Student: How does a small protein grip a long helical surface where greasy side chains lie among charged ones? It has to cover the former without cutting the latter off from water or a partner. The target is a BLOC-1-related complex subunit 6 C-terminal helix domain-containing protein from Mortierellaceae.

Target sequence: MTIGNSIPIDVSLLEDMEQSALQLSSQLEALLSGIQANLQRAAAATLGSVKVYESTLVDGVCEQVKACVEQTTDLISRCDEMDKDMASVVAVAAQVRAIKQAVDILGSSLNKK

Starting minibinder, 71 residues: NIELTKKAVRVIQEFLDTAERITELLMEASSMDSGSGERIETLEEAKRAMVKLNALLREFRTLVRIIKALS

Predicted complex (target, then binder):
């Protein structure tokens, strides 16, 4: 697609922008919901780890080792989820920047006419 | 109608500015300590921006339909 100051904006281009905006809104909503769900899951895992640690202090050394392994496994799982969320945000941010650049060029074309 | 098209472009520009702000808020939230009050507040701000984003989307869609009907 050629982008230039002399190219008029027509209905077809606006419809393409509408579809891109719909998809972007859906992606951002899913991303926000996913991050909130992961935060709730991480908070629940942290509370569970505290309960196991308290039980181990009462039950002895063997249970202490088991609790440490479970806590480590939960922590690794939370780190993996946070890394995935961050990669998704970076990808959407790049998409937004690209679309903004294209729209700014179109806006400049309209202001000249 | 050129004036309606100019308005539609302005609306989508504001939509994209809001979308960019949401991604910035999400990046800030991901760098904060889990369970901090700051992280919760940042995510609530992103939710409010999402409401604005969807309102701008509805406005843009309405303008596109009007422009199409007049073309």

Tutor: The binder lays two helices along that surface. All structures and binding effects here are computed, not measured. Each step is compared with the parent, the best design so far.

Student: Is the binder stronger or weaker with the replacement N54->H?

Tutor: Neither; it is predicted to be about on par. On the binder's second helix, histidine hydrogen-bonds to target S25 just as asparagine does, so either polar group seems to serve. The parent stays.

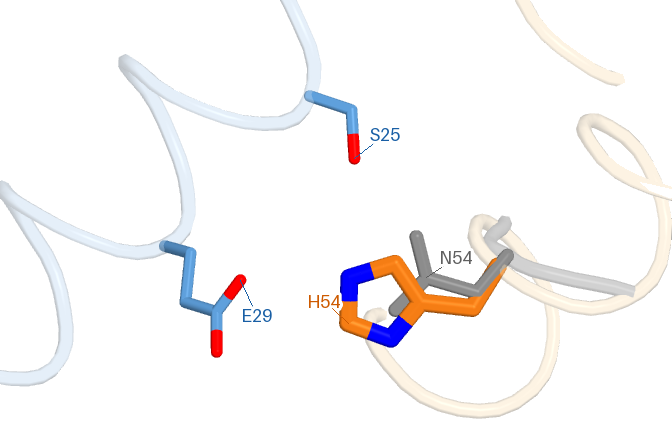
N54->H beside target S25 and E29, with the old side chain gray, the new one orange and target residues blue. In every panel, a dashed line is a polar contact in that particular model; the description keeps to bonds found in a majority of the models.

Student: Does L57->V make it a weaker binder?

Tutor: Yes, weaker in the prediction. L57, on the second helix, rests against target A21 and L22, but the variant has no reliable modelled placement. Valine may be too short to reach them. Leucine stays.

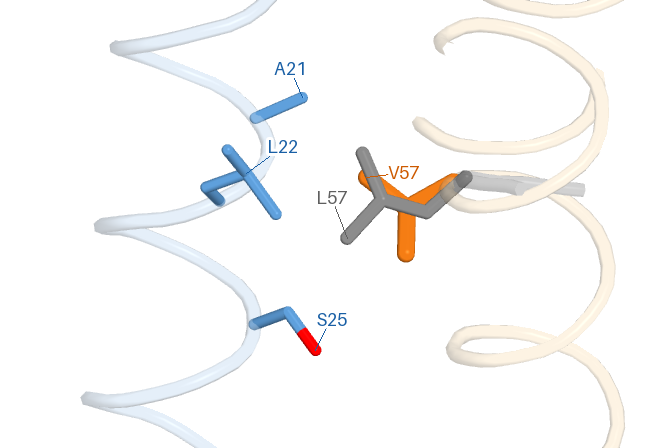
L57->V with target A21, L22 and S25.

Student: Is A46->E worse at binding than the parent?

Tutor: No, it's predicted to be better, and becomes the parent. This second-helix alanine only grazes target L32, whereas glutamate lies against it, presumably using its carbon stem. Binder F15 also gains target L24, and binder L43 moves from target I35 to Q36 and L39, so the benefit may be indirect.

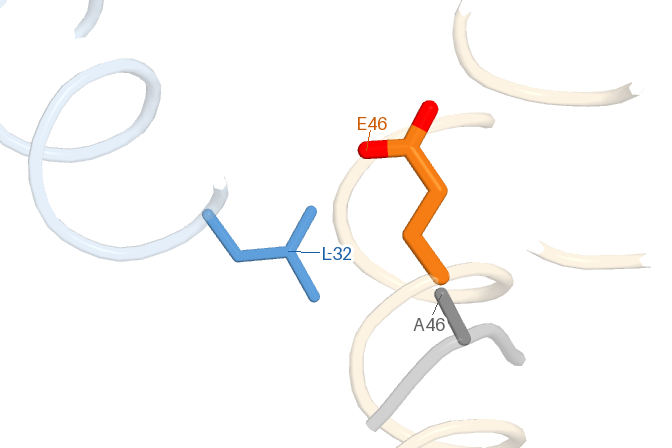
A46->E with target L32.

Student: Where does E46->V stand relative to the parent?

Tutor: Far behind in predicted binding, so glutamate stays. Valine still touches target L32, so that contact doesn't explain the drop. Losses elsewhere may contribute, including binder F15 against target L24 and binder M50 against target S25.

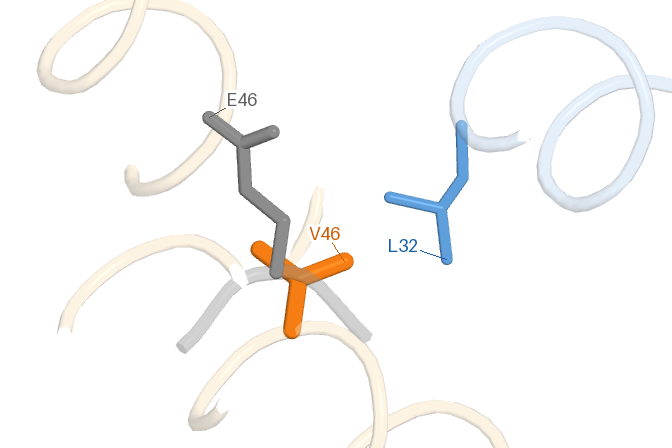
E46->V with target L32.

Student: Does I12->Y/S30->L/F60->Y bind less well?

Tutor: No, it is computed to bind better, and all three carry forward. On the first helix, Y12 keeps isoleucine's contact with target V103, adds M17 and A21, and hydrogen-bonds to the M17 backbone. Farther along, L30 reaches target I35 and D85 besides M86, which serine already touches. On the second helix, Y60 keeps phenylalanine's contacts with target M17 and E18 and hydrogen-bonds to the target L14 backbone.

Tyrosine offers a broad ring with a polar tip, and leucine adds nonpolar bulk, but this step cannot apportion the credit.

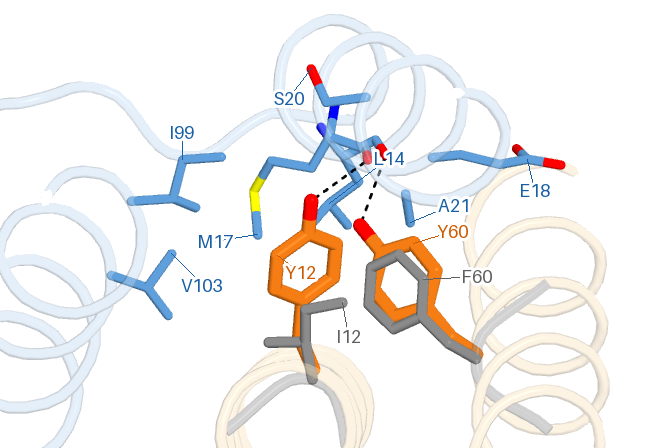
I12->Y/F60->Y with target L14, M17, E18, A21 and V103.

Student: Would I regret ordering L53->F, binding-wise?

Tutor: Not really; predicted binding is about unchanged. Leucine on the second helix touches target S25, and phenylalanine adds L28. However, binder M50 loses target L28 and binder N54 loses its hydrogen bond, so gains and losses may cancel. The parent stays.

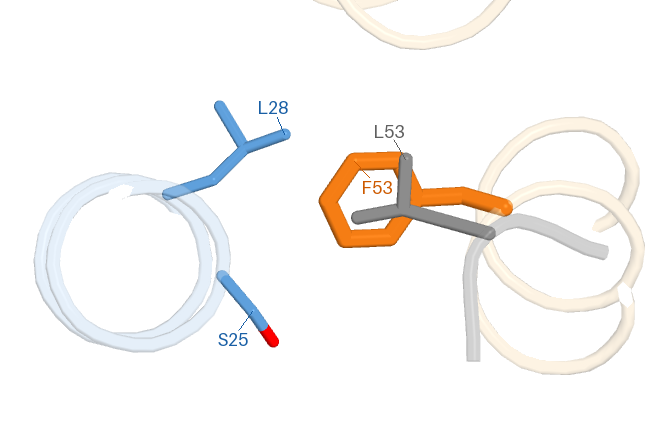
L53->F with target S25 and L28.

Student: Is E20->M stronger or weaker than the parent?

Tutor: Neither, about on par as modelled. This first-helix position trades a salt bridge with target K100 for packing against target V96 and R97, apparently an even exchange. Glutamate stays.

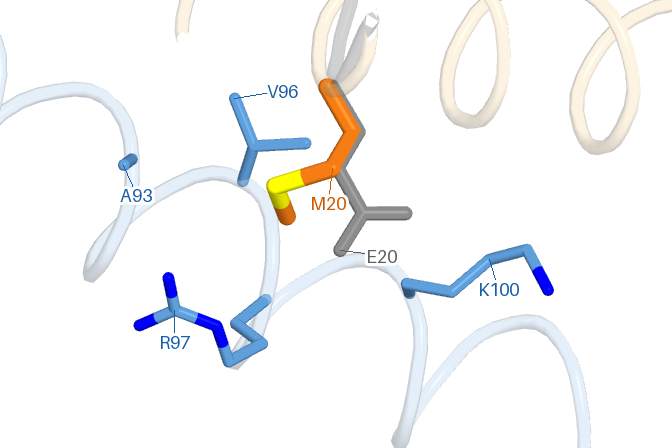
E20->M with target A93, V96, R97 and K100.

Student: I wonder whether E20->W/L30->V/M50->Y weakens binding.

Tutor: Yes, it is predicted to, and none is kept. W20 gives up the salt bridge to lie against target A93, V96 and R97. V30 retains target I35 and M86 but swaps D85 for M82. On the second helix, Y50 hydrogen-bonds to target E29 but loses methionine's contacts with S25 and L28. A rigid ring may fit there less well than a flexible chain, though any of these replacements could be responsible.

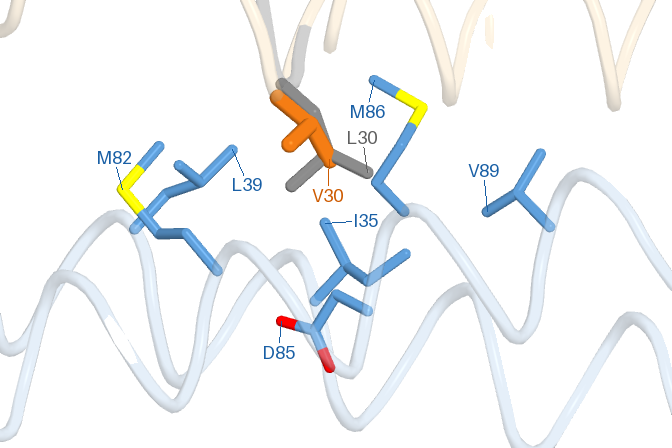
L30->V with target I35, M82, D85 and M86.

Student: Is V9->L/Y12->R/L30->Y worse at binding?

Tutor: Yes, far worse by prediction, and the binder shifts on the target. Binder position 9 leaves target L110 for L75 and I76. R12 keeps the backbone bond to target M17 but exchanges A21 and V103 for T72. Y30 meets target K51 and E54, away from leucine's patch. Perhaps the added bulk and charge don't fit the original arrangement, but no single cause is isolated. The parent stays.

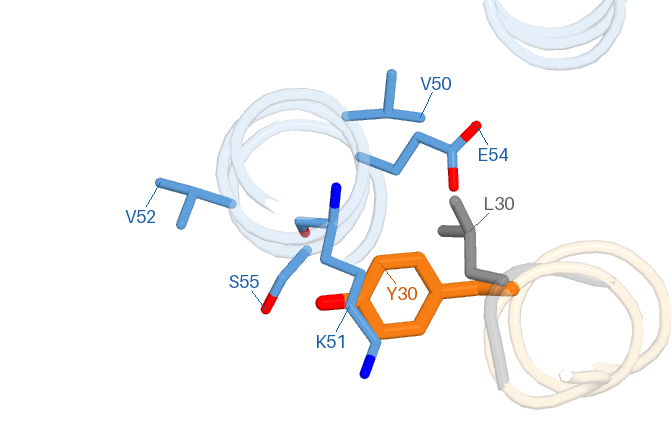
L30->Y near target K51 and E54, with the old binder laid onto the new pose.

Student: Where does T5->M/L16->N/L57->M stand?

Tutor: Behind the parent in computed binding, so it is dropped. On the first helix, M5 touches target I9 instead of L110, and N16 keeps target K100 but loses leucine's hold on I99 and V103. M57 preserves the contacts with target A21 and L22. A polar amide facing a greasy patch makes N16 a plausible, though unproven, culprit.

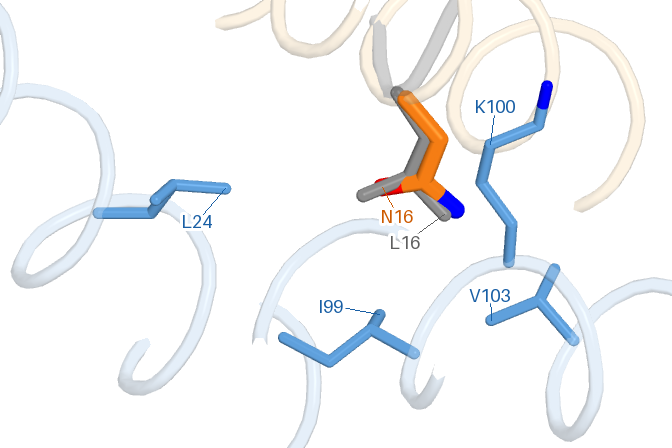
L16->N with target L24, I99, K100 and V103.

Student: Does E46->A bind less well than the parent?

Tutor: No, it is predicted to bind better, and becomes the parent. Alanine again only brushes target L32, but binder I22 regains target L28 and binder K47 hydrogen-bonds to target Q36. This reverses an earlier favorable replacement. Positions 12, 30 and 60 now differ, which suggests that the preference at 46 depends on the rest of the interface.

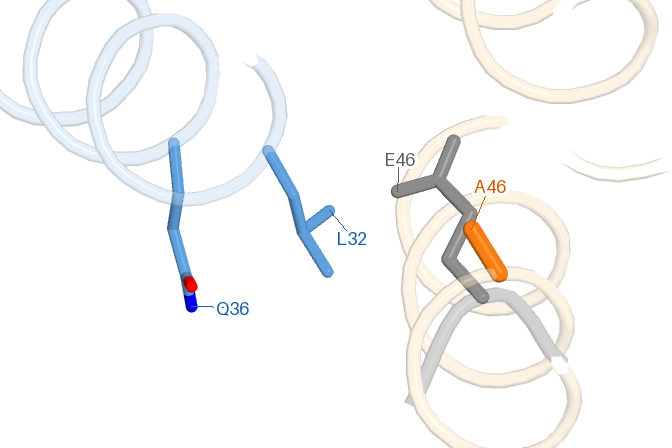
E46->A with target L32 and Q36.

Student: Is I67->L something I'd regret ordering?

Tutor: Not really; expected binding is much the same. Isoleucine, near the second helix's end, sits against target L14, while leucine only skims V11 and L14. Close packing here seems to matter little. The parent stays.

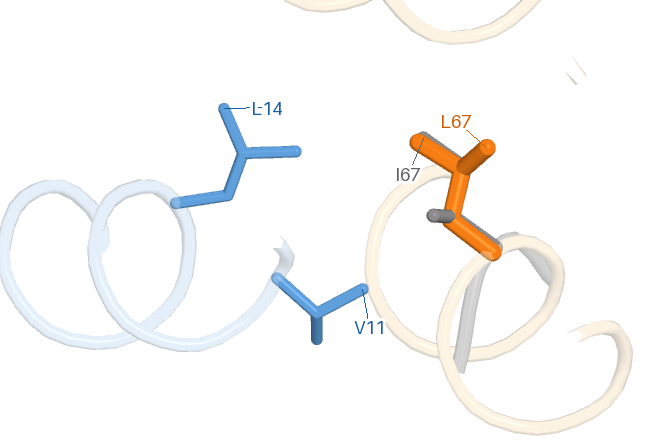
I67->L with target V11 and L14.

Student: Is the R39->K variant stronger or weaker?

Tutor: Weaker, as predicted, so arginine stays. From the second helix, both side chains touch target L39, and both are positive. Binder K47 loses its bond to target Q36 while binder L43 gains target I35, so the contacts offer no clear explanation.

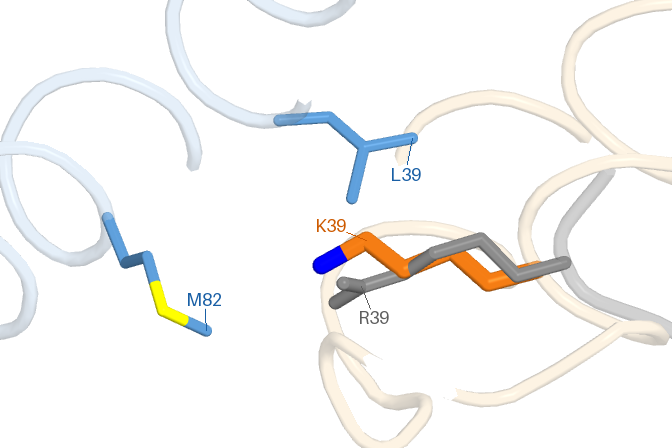
Binder R39->K with target L39 and M82.

Student: Does T5->I/T23->E/T42->I make a weaker binder?

Tutor: Yes, a far weaker one in the prediction, and none carries forward. I5 keeps threonine's contacts with target I9 and L110, and second-helix position 42 has no lasting target contact either way. On the first helix, E23 retains target V92 and A93, adding V96 and a hydrogen bond to the A93 backbone. Burying a carboxyl group among these nonpolar residues may cost more than the contacts repay, although its effect isn't isolated. Binder K6 also loses target L110.

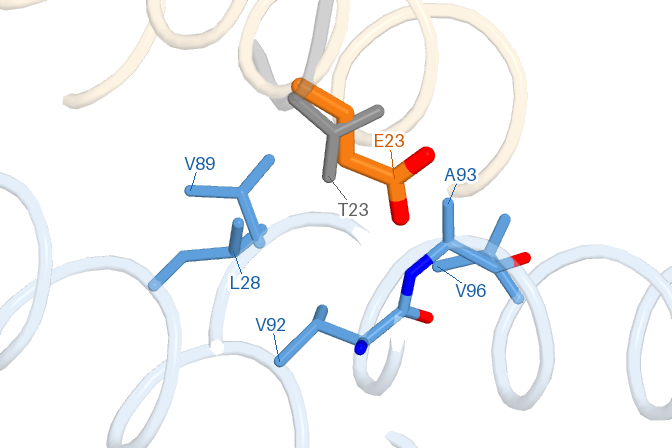
T23->E with target L28, V89, V92, A93 and V96.

Student: Is L30->K worse at binding?

Tutor: Yes, far worse as computed. Leucine nestles against target I35, D85 and M86, whereas lysine finds no stable partner, even with acidic D85 nearby. Binder T5, I22 and T23 lose contacts too, suggesting that nonpolar packing here steadies the whole first helix. Leucine stays.

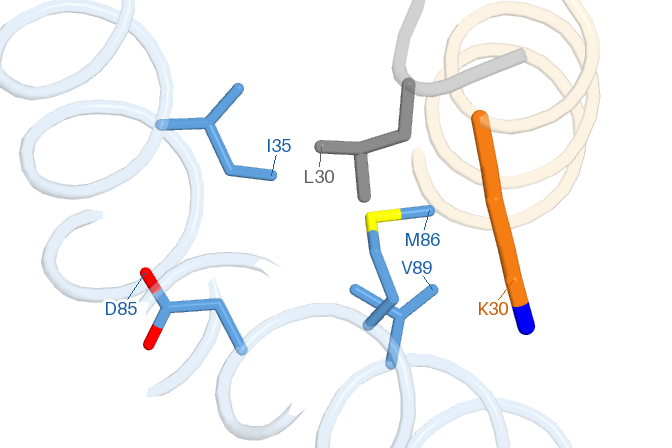
L30->K with target I35, D85, M86 and V89.

Student: Where does Y12->I stand against the parent?

Tutor: Behind it in predicted binding, so tyrosine stays. Isoleucine loses the packing and backbone bond to target M17 and scarcely reaches A21 and V103. This lone reversal supports a contribution from Y12 itself, without separating its ring from its hydroxyl.

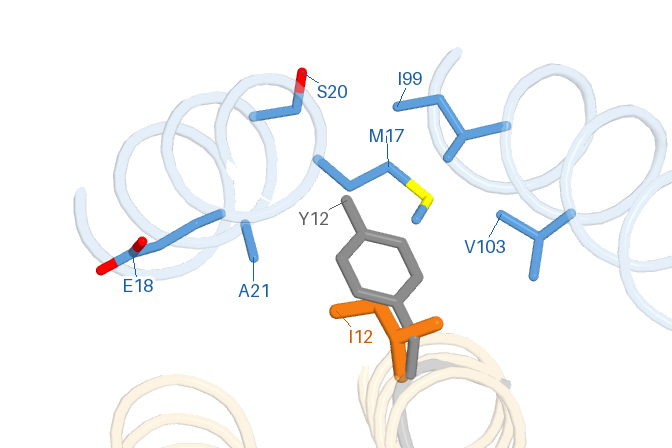
Y12->I with target M17, A21, I99 and V103.

Student: Which design ranks best overall?

Tutor: The one differing from the start by I12->Y/S30->L/F60->Y. Its predicted binding is far better than the start's, and its interface is modelled with confidence.

Final sequence: NIELTKKAVRVYQEFLDTAERITELLMEALSMDSGSGERIETLEEAKRAMVKLNALLREYRTLVRIIKALS

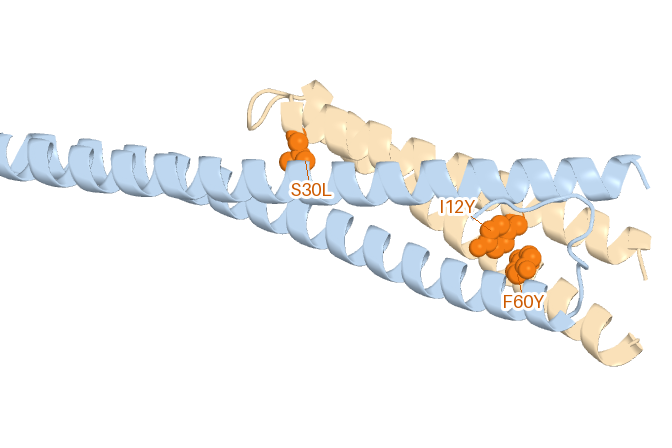
The final complex, with the target pale blue, the binder pale orange and side chains that differ from the start as orange spheres.

Student: What does this target want from a binder?

Tutor: The predictions favor a long nonpolar face with polar partners alongside. The clearest preferences are tyrosine at binder position 12, spanning target M17, A21 and V103; leucine at 30, against target I35 and M86; and leucine over valine at 57, against target A21 and L22. With less certainty, they favor leucine at 16, an uncharged residue at 23, methionine at 50 and an aromatic ring at 60. In the final setting, arginine beats lysine at 39 and alanine beats glutamate at 46.

Binder D17 and E20 pair with target K100, and binder R61 and K68 with target E18 and E15, although methionine serves about as well at 20. Positions 53, 54 and 67 also tolerate the replacements tried. The predictions argue against putting charges or amides into the greasy patches, shortening the side chains that fill them, or assuming that an extra contact means tighter binding.